# Swapping residues in a minibinder against methylated-DNA--protein-cysteine methyltransferase

The target was methylated-DNA--protein-cysteine methyltransferase from Actinomycetota.

Target sequence: MGGRRGHRARRVRPAEDQGDHRRAPRGTRGSEGPSPVVTHWWRQPTPVGELTVVAGPNGLCEIELHGPTPPDGDPERDESIAAELDEYFARRRRRFTVPVDLGSVTAVFRRRVLETLYRDVPYGETVSYGELAVMAGRPGAARAVGSTMATNPVPVVVPCHRVLAAGGRIGGYGGGLRMKRALLALERVDV

Starting binder: MDEFLKFLKEVFEEKSHLSYLERFKLALELLKKFPKEKREAYFRALRFIFRRAIREDNKLKEKEVAKIEEETDKYHEKEWKKFKKEQ

Predicted starting complex, target first:
Amino acid sequence: MGGRRGHRARRVRPAEDQGDHRRAPRGTRGSEGPSPVVTHWWRQPTPVGELTVVAGPNGLCEIELHGPTPPDGDPERDESIAAELDEYFARRRRRFTVPVDLGSVTAVFRRRVLETLYRDVPYGETVSYGELAVMAGRPGAARAVGSTMATNPVPVVVPCHRVLAAGGRIGGYGGGLRMKRALLALERVDV
Amino acid sequence: MDEFLKFLKEVFEEKSHLSYLERFKLALELLKKFPKEKREAYFRALRFIFRRAIREDNKLKEKEVAKIEEETDKYHEKEWKKFKKEQ
């Protein structure tokens, strides 16, 4: 079932809505290179805070947990993605079906880690950093898995909150430990 | 090539005449060949690795996948308790 991955996800222009959310993770406004892929973004209220969600033609490409700077792209809600997020936070959905575009993750191993995590660690289950390193094909690379979790462009949907330190200790989380505990509690995982 | 990855390749390719459950049992038993400090992560990862392989096998119908997953999960949980007891 494997395939070659080589998707390009580029941002075109910033757009403003309500003036409250974060910039995209990749650098500066505007691009001097070839015309990039058109993206759309919106703000999604959730019980863990307002998310900034970015999608392009190949799917969901970014979720920012705490960001005042608006991302590039046109402000436009993707109703399919928004509905799945609403359902997840309402405990009516345990598996996301929307496509996820990890093209911004250029390091092959890091992308494989995120893909492995999304595909193979289901709602309500957890793995350690070391276990995920093994699953992603590089036993012993727990530290690299940890840095990959810290830079996950699509948290919640690519479930880095399900990755724990040894012995089931909570570990770190890019959106803060309060949010990690909230997501794990939503899935009924004791930490 | 990493020894665990070579081991996985052998289990999945050279033992393909065995059922998934038979290969899973063999894989867990053979973990004893690896350094003790690595076995826990390998033990826990094998469940996920086999689950993916079973689900990606397009020769298996959905009912067959569910049955094999149930069997391997039960076996894994039983052996995990033994593994933890020895720690």
């Amino acid at each position: 079932m494997g395939g070659r991955r080589g998707h390009r996800a580029r941002r075109v222009r910033p757009a403003e809505d309500q003036g409250d959310h974060r910039r995209a993770p990749r650098g500066t406004r505007g691009s001097e290179g070839p015309s990039p892929v058109v993206t759309h973004w919106w703000r999604q209220p959730t019980p863990v805070g307002e998310l900034t969600v970015v999608a392009g033609p190949n799917g969901l490409c970014e979720i920012e947990l705490h960001g005042p700077t608006p991302p590039d792209g046109d402000p436009e809600r993707d109703e399919s993605i928004a509905a799945e997020l609403d359902e997840y936070f309402a405990r009516r959905r345990r598996r996301f079906t929307v496509p996820v575009d990890l093209g911004s993750v250029t390091a092959v191993f890091r992308r494989r880690v995120l893909e492995t995590l999304y595909r193979d660690v289901p709602y309500g289950e957890t793995v350690s950093y070391g276990e995920l390193a093994v699953m992603a094909g590089r036993p012993g690379a727990a530290r690299a898995v940890g840095s990959t979790m810290a830079t996950n462009p699509v948290p919640v949907v690519v479930p880095c909150h399900r990755v724990l330190a040894a012995g089931g200790r909570i570990g770190g989380y890019g959106g803060g430990l309060r949010m990690k505990r909230a997501l794990l509690a939503l899935e009924r995982v004791d930490v | 090539m990493d020894e665990f990855l070579k081991f996985l390749k052998e289990v999945f390719e050279e033992k393909s005449h065995l059922s998934y459950l038979e290969r899973f049992k063999l894989a867990l038993e053979l973990l004893k060949k690896f350094p003790k400090e690595k076995r826990e992560a390998y033990f826990r990862a094998l469940r996920f690795i086999f689950r993916r392989a079973i689900r990606e096998d397009n020769k298996l119908k959905e009912k067959e996948v569910a049955k094999i997953e149930e069997e391997t999960d039960k076996y894994h949980e039983k052996e995990w308790k033994k593994f933890k007891k020895e720690q």

All structures and outcomes here are predictions from a model, and none has been checked by experiment.

## Y42->F

The first mutant, Y42->F in the binder's helix 3, ranked far lower than the starting design. Y42 had packed against target V134, and the phenylalanine kept that contact while also reaching target P139. Near the binder's N-terminus, however, D2 lost touch with P139, and L5 came away from target G137 and P139.

The swap removed only a hydroxyl, so it looked conservative. The local gain probably failed to cover the packing lost nearby, though the contacts did not show why the hydroxyl mattered. The starting design remained the parent.

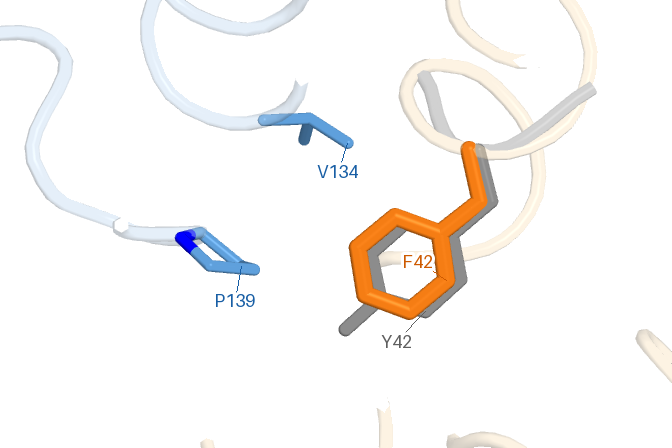
Y42->F beside target V134 and P139, with the old side chain in gray, the new one in orange and target residues in blue. Each close-up shows one of several predicted models, with close polar atoms joined by dashes; the text counts only contacts that most of the models share.

## K38->L + A41->L

With K38->L + A41->L, both in helix 3, the modelled interface deteriorated badly. In the parent, K38 had no lasting contact with the target and A41 only grazed target E131. The mutant could not be placed on the target with confidence, so there were no reliable new contacts to examine. This pair alone could not show whether one leucine or the combination was responsible, and it was dropped.

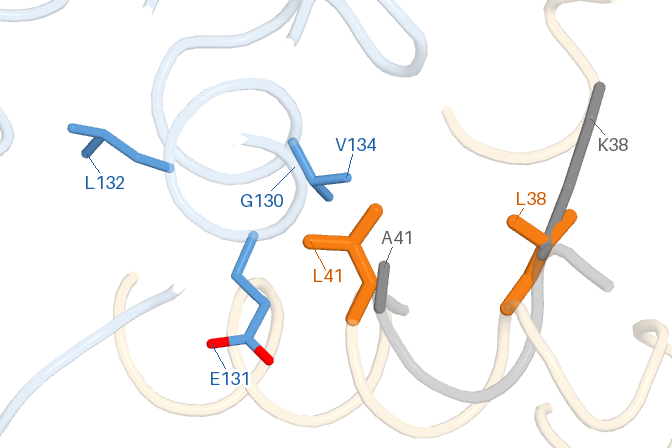
K38->L + A41->L laid onto the parent's pose, near target G130, E131, L132 and V134.

## F4->L

F4->L, in helix 1, made a much poorer predicted binder. The phenylalanine had lain against both V134 and P139 of the target, whereas leucine reached only P139. Binder L5 also lost P139, although binder A41 settled against target E131.

Leucine is hydrophobic too, but it is smaller and lacks a broad, flat face. The likely lesson was that this position needed enough bulk to reach V134 on the target's helix. F4 stayed.

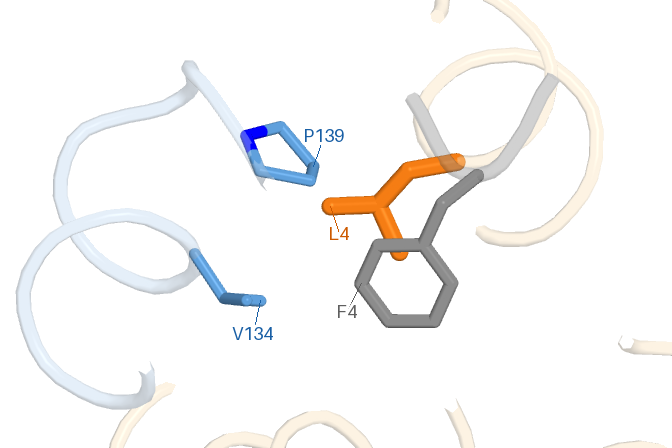
F4->L with target V134 and P139.

## F4->M + R51->Q

Predicted affinity fell sharply for F4->M + R51->Q. Methionine only brushed target V134 and P139, where the ring had packed properly. In helix 3, R51 had formed a salt bridge with target E125, and the neutral glutamine found no stable partner. Binder D2 also lost target P139, and binder L5 lost target G137.

Hydrophobic packing and a charge pair were thus disturbed together. Either could have hurt, and this mutant could not divide the cost between them. Neither swap was kept.

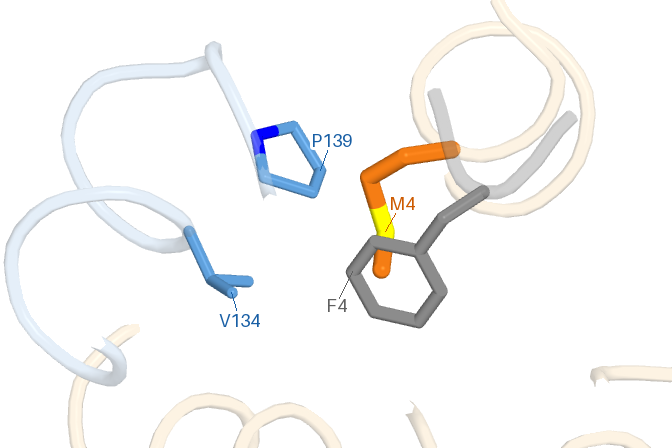
The F4->M swap with target V134 and P139.

## R52->Y + E56->F

R52->Y + E56->F, further along helix 3, ranked well below the parent. R52 had packed against target D120 and formed a salt bridge with it, despite lying close to the like charge of target R119. E56 had made only glancing contact with R119.

The mutant had no dependable binding pose. Two large aromatics in place of flexible, charged side chains may have been a poor match for this charged patch, but their separate effects were unknown. The parent was unchanged.

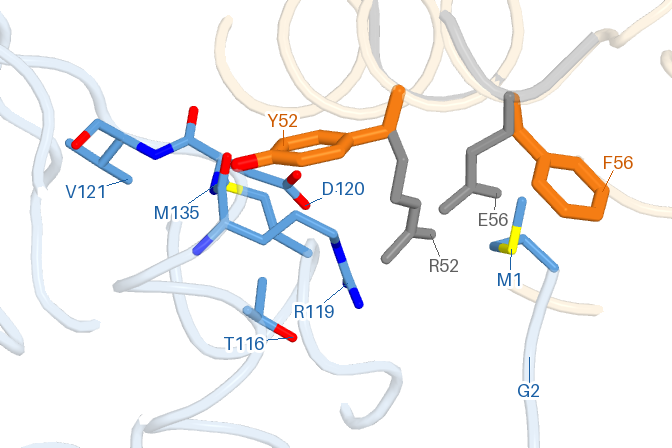
R52->Y + E56->F laid onto the parent's pose, near target T116, R119, D120 and M135.

## R44->L

Predicted binding was far weaker after R44->L in helix 3. The arginine had both packed against target E131 and paired with its carboxylate. With leucine there, the model no longer settled on a trustworthy complex.

Arginine offers a long aliphatic stem with a charged tip, while leucine offers only a shorter hydrocarbon surface. Losing the salt bridge, and perhaps covering an acid without giving it a partner, was a plausible cause. R44 was retained.

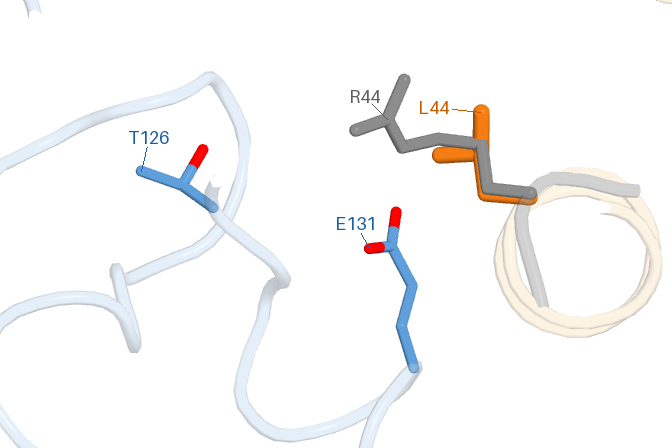
R44->L with target T126 and E131.

## A45->Y

A45->Y, also in helix 3, sent predicted affinity steeply down. The alanine's methyl group had sat directly against target V134, and the tyrosine mutant yielded no convincing pose.

When a side chain as short as alanine already touches the target, the two backbones are close together. There was probably no room for an aromatic ring without pushing them apart. The parent kept its alanine.

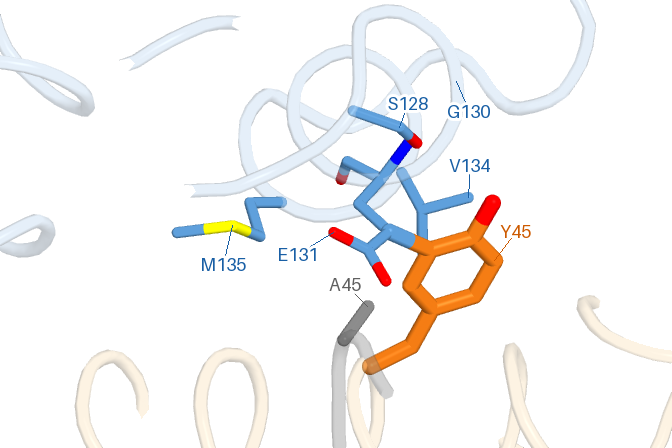
A45->Y with target S128, G130, E131, V134 and M135.

## R51->Q

On its own, R51->Q ranked far lower than the parent. The salt bridge to target E125 disappeared, glutamine made no persistent contact in its place, and the binder shifted on the target.

This swap was therefore damaging even without F4->M. Glutamine can form hydrogen bonds, but it is shorter than arginine and uncharged, and the shift suggested that the bridge had helped position the helix. The swap was discarded.

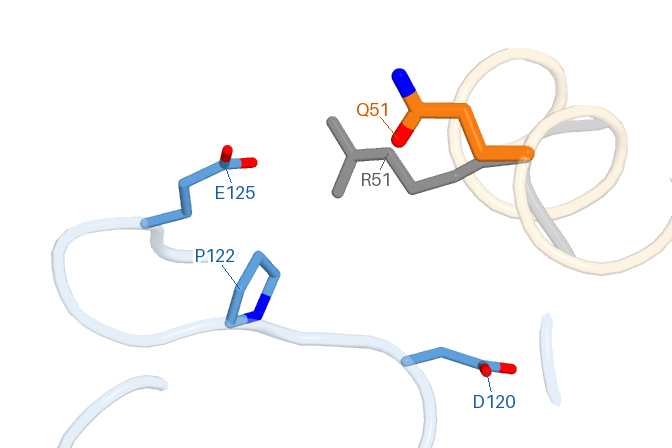
R51->Q with target D120, P122 and E125.

## R51->I

R51->I was likewise a much poorer predicted binder. Isoleucine gave up the salt bridge with target E125 and did not pack steadily on anything else in the target.

A polar and a hydrophobic replacement had now both fared badly. Each lacked arginine's reach and positive charge, which pointed to the pairing with this acidic loop residue as the useful feature. R51 stayed.

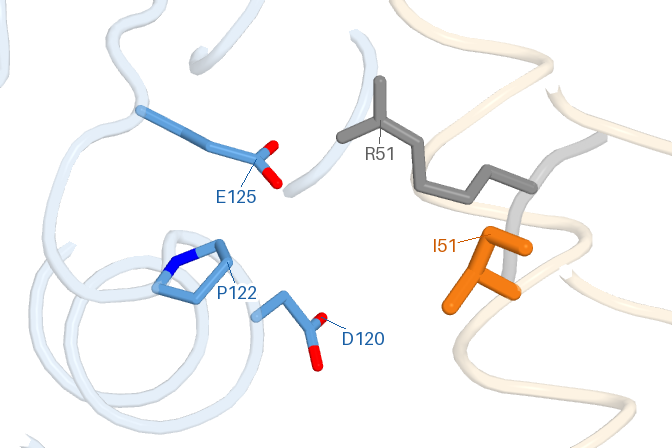
R51->I with target D120, P122 and E125.

## K9->L + R44->K

The modelled interface deteriorated greatly with K9->L + R44->K. Position 9, in helix 1, had no regular target contact as either lysine or leucine. K44 still packed against target E131 but no longer formed the salt bridge. Binder A41 gained packing on E131, while binder L5 lost target G137 and P139.

Keeping the positive charge had not kept the bridge, perhaps because lysine is shorter and lacks arginine's broad hydrogen-bonding head. That fitted the R44->L result, although K9->L could also have contributed. Both swaps were left behind.

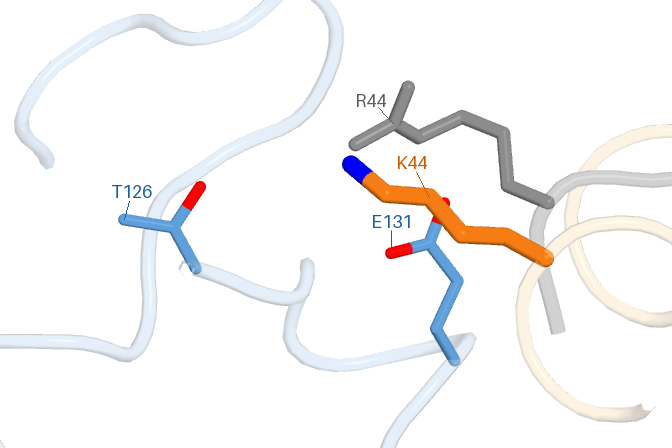
The R44->K swap with target T126 and E131.

## A41->L

A41->L alone ranked higher than the parent. Where alanine had merely skimmed target E131, leucine packed against G130, E131 and V134 of the target. Binder F4 lost its contact with target P139, apparently an affordable trade.

Glycine has no side chain, so G130 probably left room on the target's helix for a larger hydrophobic group. Unlike A45, which was already snug, A41 seemed to have had space to fill. The result also suggested that the earlier double mutant had suffered from K38->L or from the combination. The A41->L mutant became the new parent.

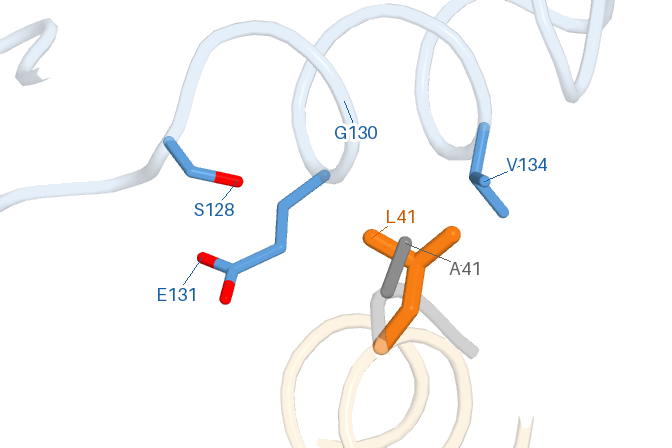
A41->L with target S128, G130, E131 and V134.

## D2->I + R51->Y

Against this new parent, D2->I + R51->Y had far weaker predicted binding. D2, in the N-terminal loop, had rested on target P139, and R51 had bridged to target E125. No reliable placement emerged for the mutant.

Tyrosine could not supply a positive charge, so the result agreed with the other swaps at R51. It said little about D2->I, which was not tried separately. Neither was carried forward.

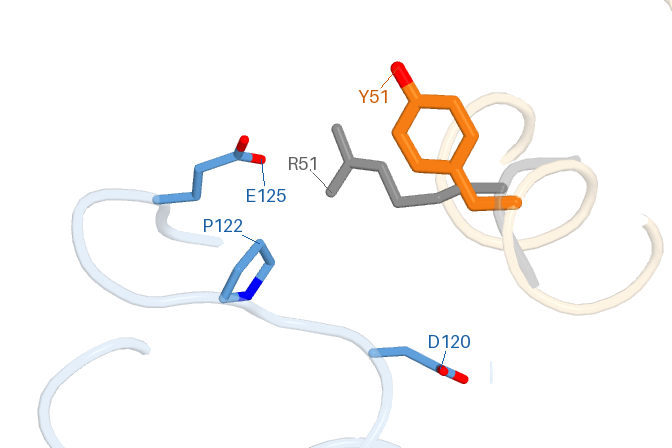
The R51->Y swap with target D120, P122 and E125.

## R55->W

R55->W, in helix 3, lowered predicted affinity, though less severely than the earlier losses. R55 had made no consistent target contact. Tryptophan packed on target P14, in the arginine-rich N-terminal stretch outside the main site, and the binder's pose moved.

Stacking a ring on proline is often favorable, but here it may have come at the expense of the fit elsewhere. The A41->L design remained the parent.

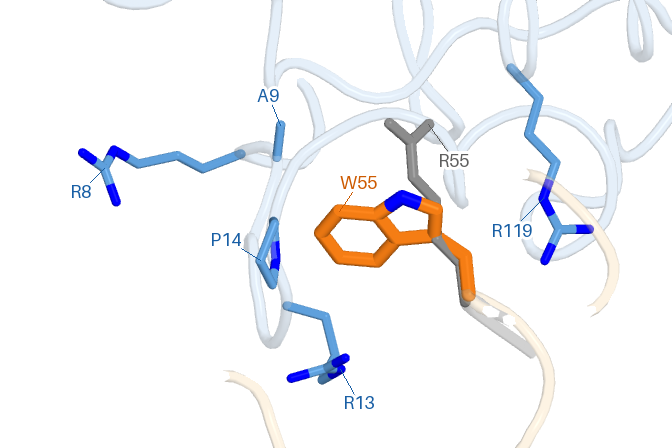
R55->W with target R8, A9, R13, P14 and R119.

## I49->A + R52->E

I49->A + R52->E, both in helix 3, ranked far below the parent. In that parent, I49 lightly touched target V134 and M135, and R52 packed against target R119 and D120. The mutant's position on the target was too uncertain to interpret.

Glutamate might have been expected to suit R119, but it would also have put a negative charge beside D120. Alanine, meanwhile, removed hydrophobic bulk near M135. Either could explain the loss, and the pair was not kept.

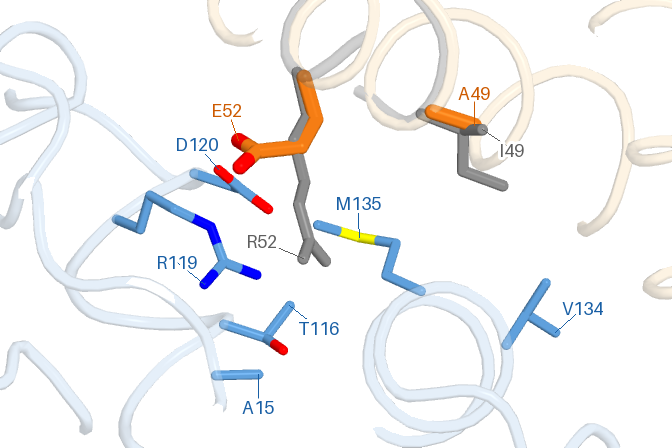
I49->A + R52->E laid onto the parent's pose, near target R119, D120, V134 and M135.

## R47->K + E62->P

Predicted affinity rose with R47->K + E62->P. In helix 3, K47 preserved the salt bridge that R47 had made with target E125. Position 62, in helix 4, had no sustained target contact before or after.

The contacts did not explain the gain. Proline restricts the backbone and might have altered the binder's shape, or lysine might have fitted better, but neither swap was tested alone. Both joined A41->L in the new parent.

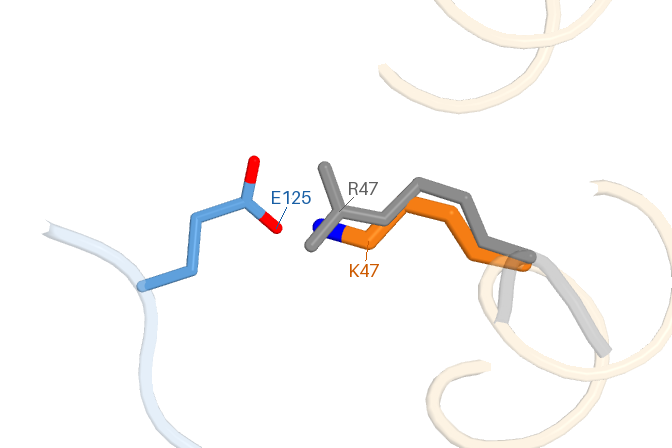
The R47->K swap with target E125.

## R52->M

R52->M made a far poorer predicted binder. R52 had packed against target R119 and D120 and formed a salt bridge with D120, while methionine kept only the D120 packing. Elsewhere, binder E56 gained a salt bridge with R119 and binder F4 regained target P139.

Those gains evidently did not compensate, even with the like-charge pairing of R52 and R119 removed. As with tyrosine and glutamate here, the missing positive partner for D120 was a likely cause. The parent kept R52.

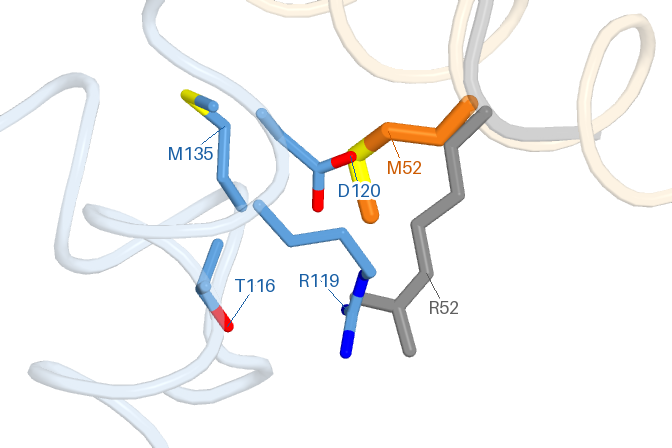
R52->M with target T116, R119, D120 and M135.

## The resulting design

The best design carried A41->L + R47->K + E62->P. It ranked far higher than the start, and its interface was predicted with confidence.

Final binder: MDEFLKFLKEVFEEKSHLSYLERFKLALELLKKFPKEKRELYFRALKFIFRRAIREDNKLKPKEVAKIEEETDKYHEKEWKKFKKEQ

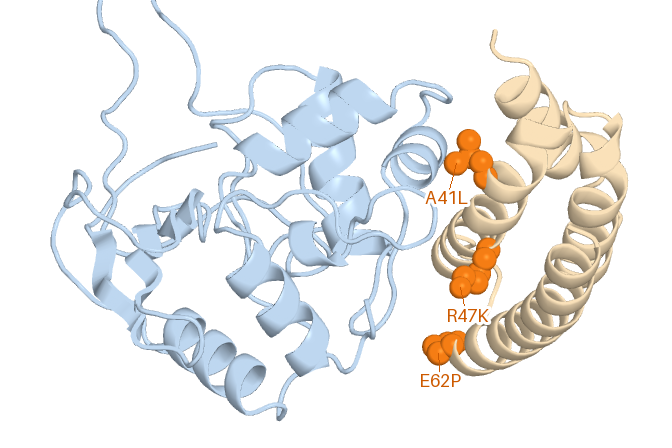
The whole final complex, with the target in pale blue, the binder in pale orange and side chains that differ from the start as orange spheres.

## What the predictions favor for this target

The predictions favored close hydrophobic packing around target V134, mostly from the binder's helix 3. That meant leucine at binder position 41 to cover target G130, E131 and V134, a small residue at 45, tyrosine at 42 and phenylalanine at 4. Binder F48 packed on target V127 and M135, I49 on M135, L5 on G137 and P139, and D2 on P139, though none of these was swapped alone.

The target's acids called for long, positive side chains. Binder R44 paired with target E131 and, in the final design, also hydrogen-bonded to the backbone of target T126. Binder R51 paired with target E125, and binder R52 with target D120. Lysine served at binder position 47, also opposite E125, but its benefit could not be separated from that of P62.

The predictions argued against removing the charge at binder positions 44, 51 or 52, crowding 45, shrinking F4, dropping the hydroxyl of Y42, or placing tryptophan at 55. The one swap that helped by itself filled spare room beside the existing interface and left the salt-bridging residues in place.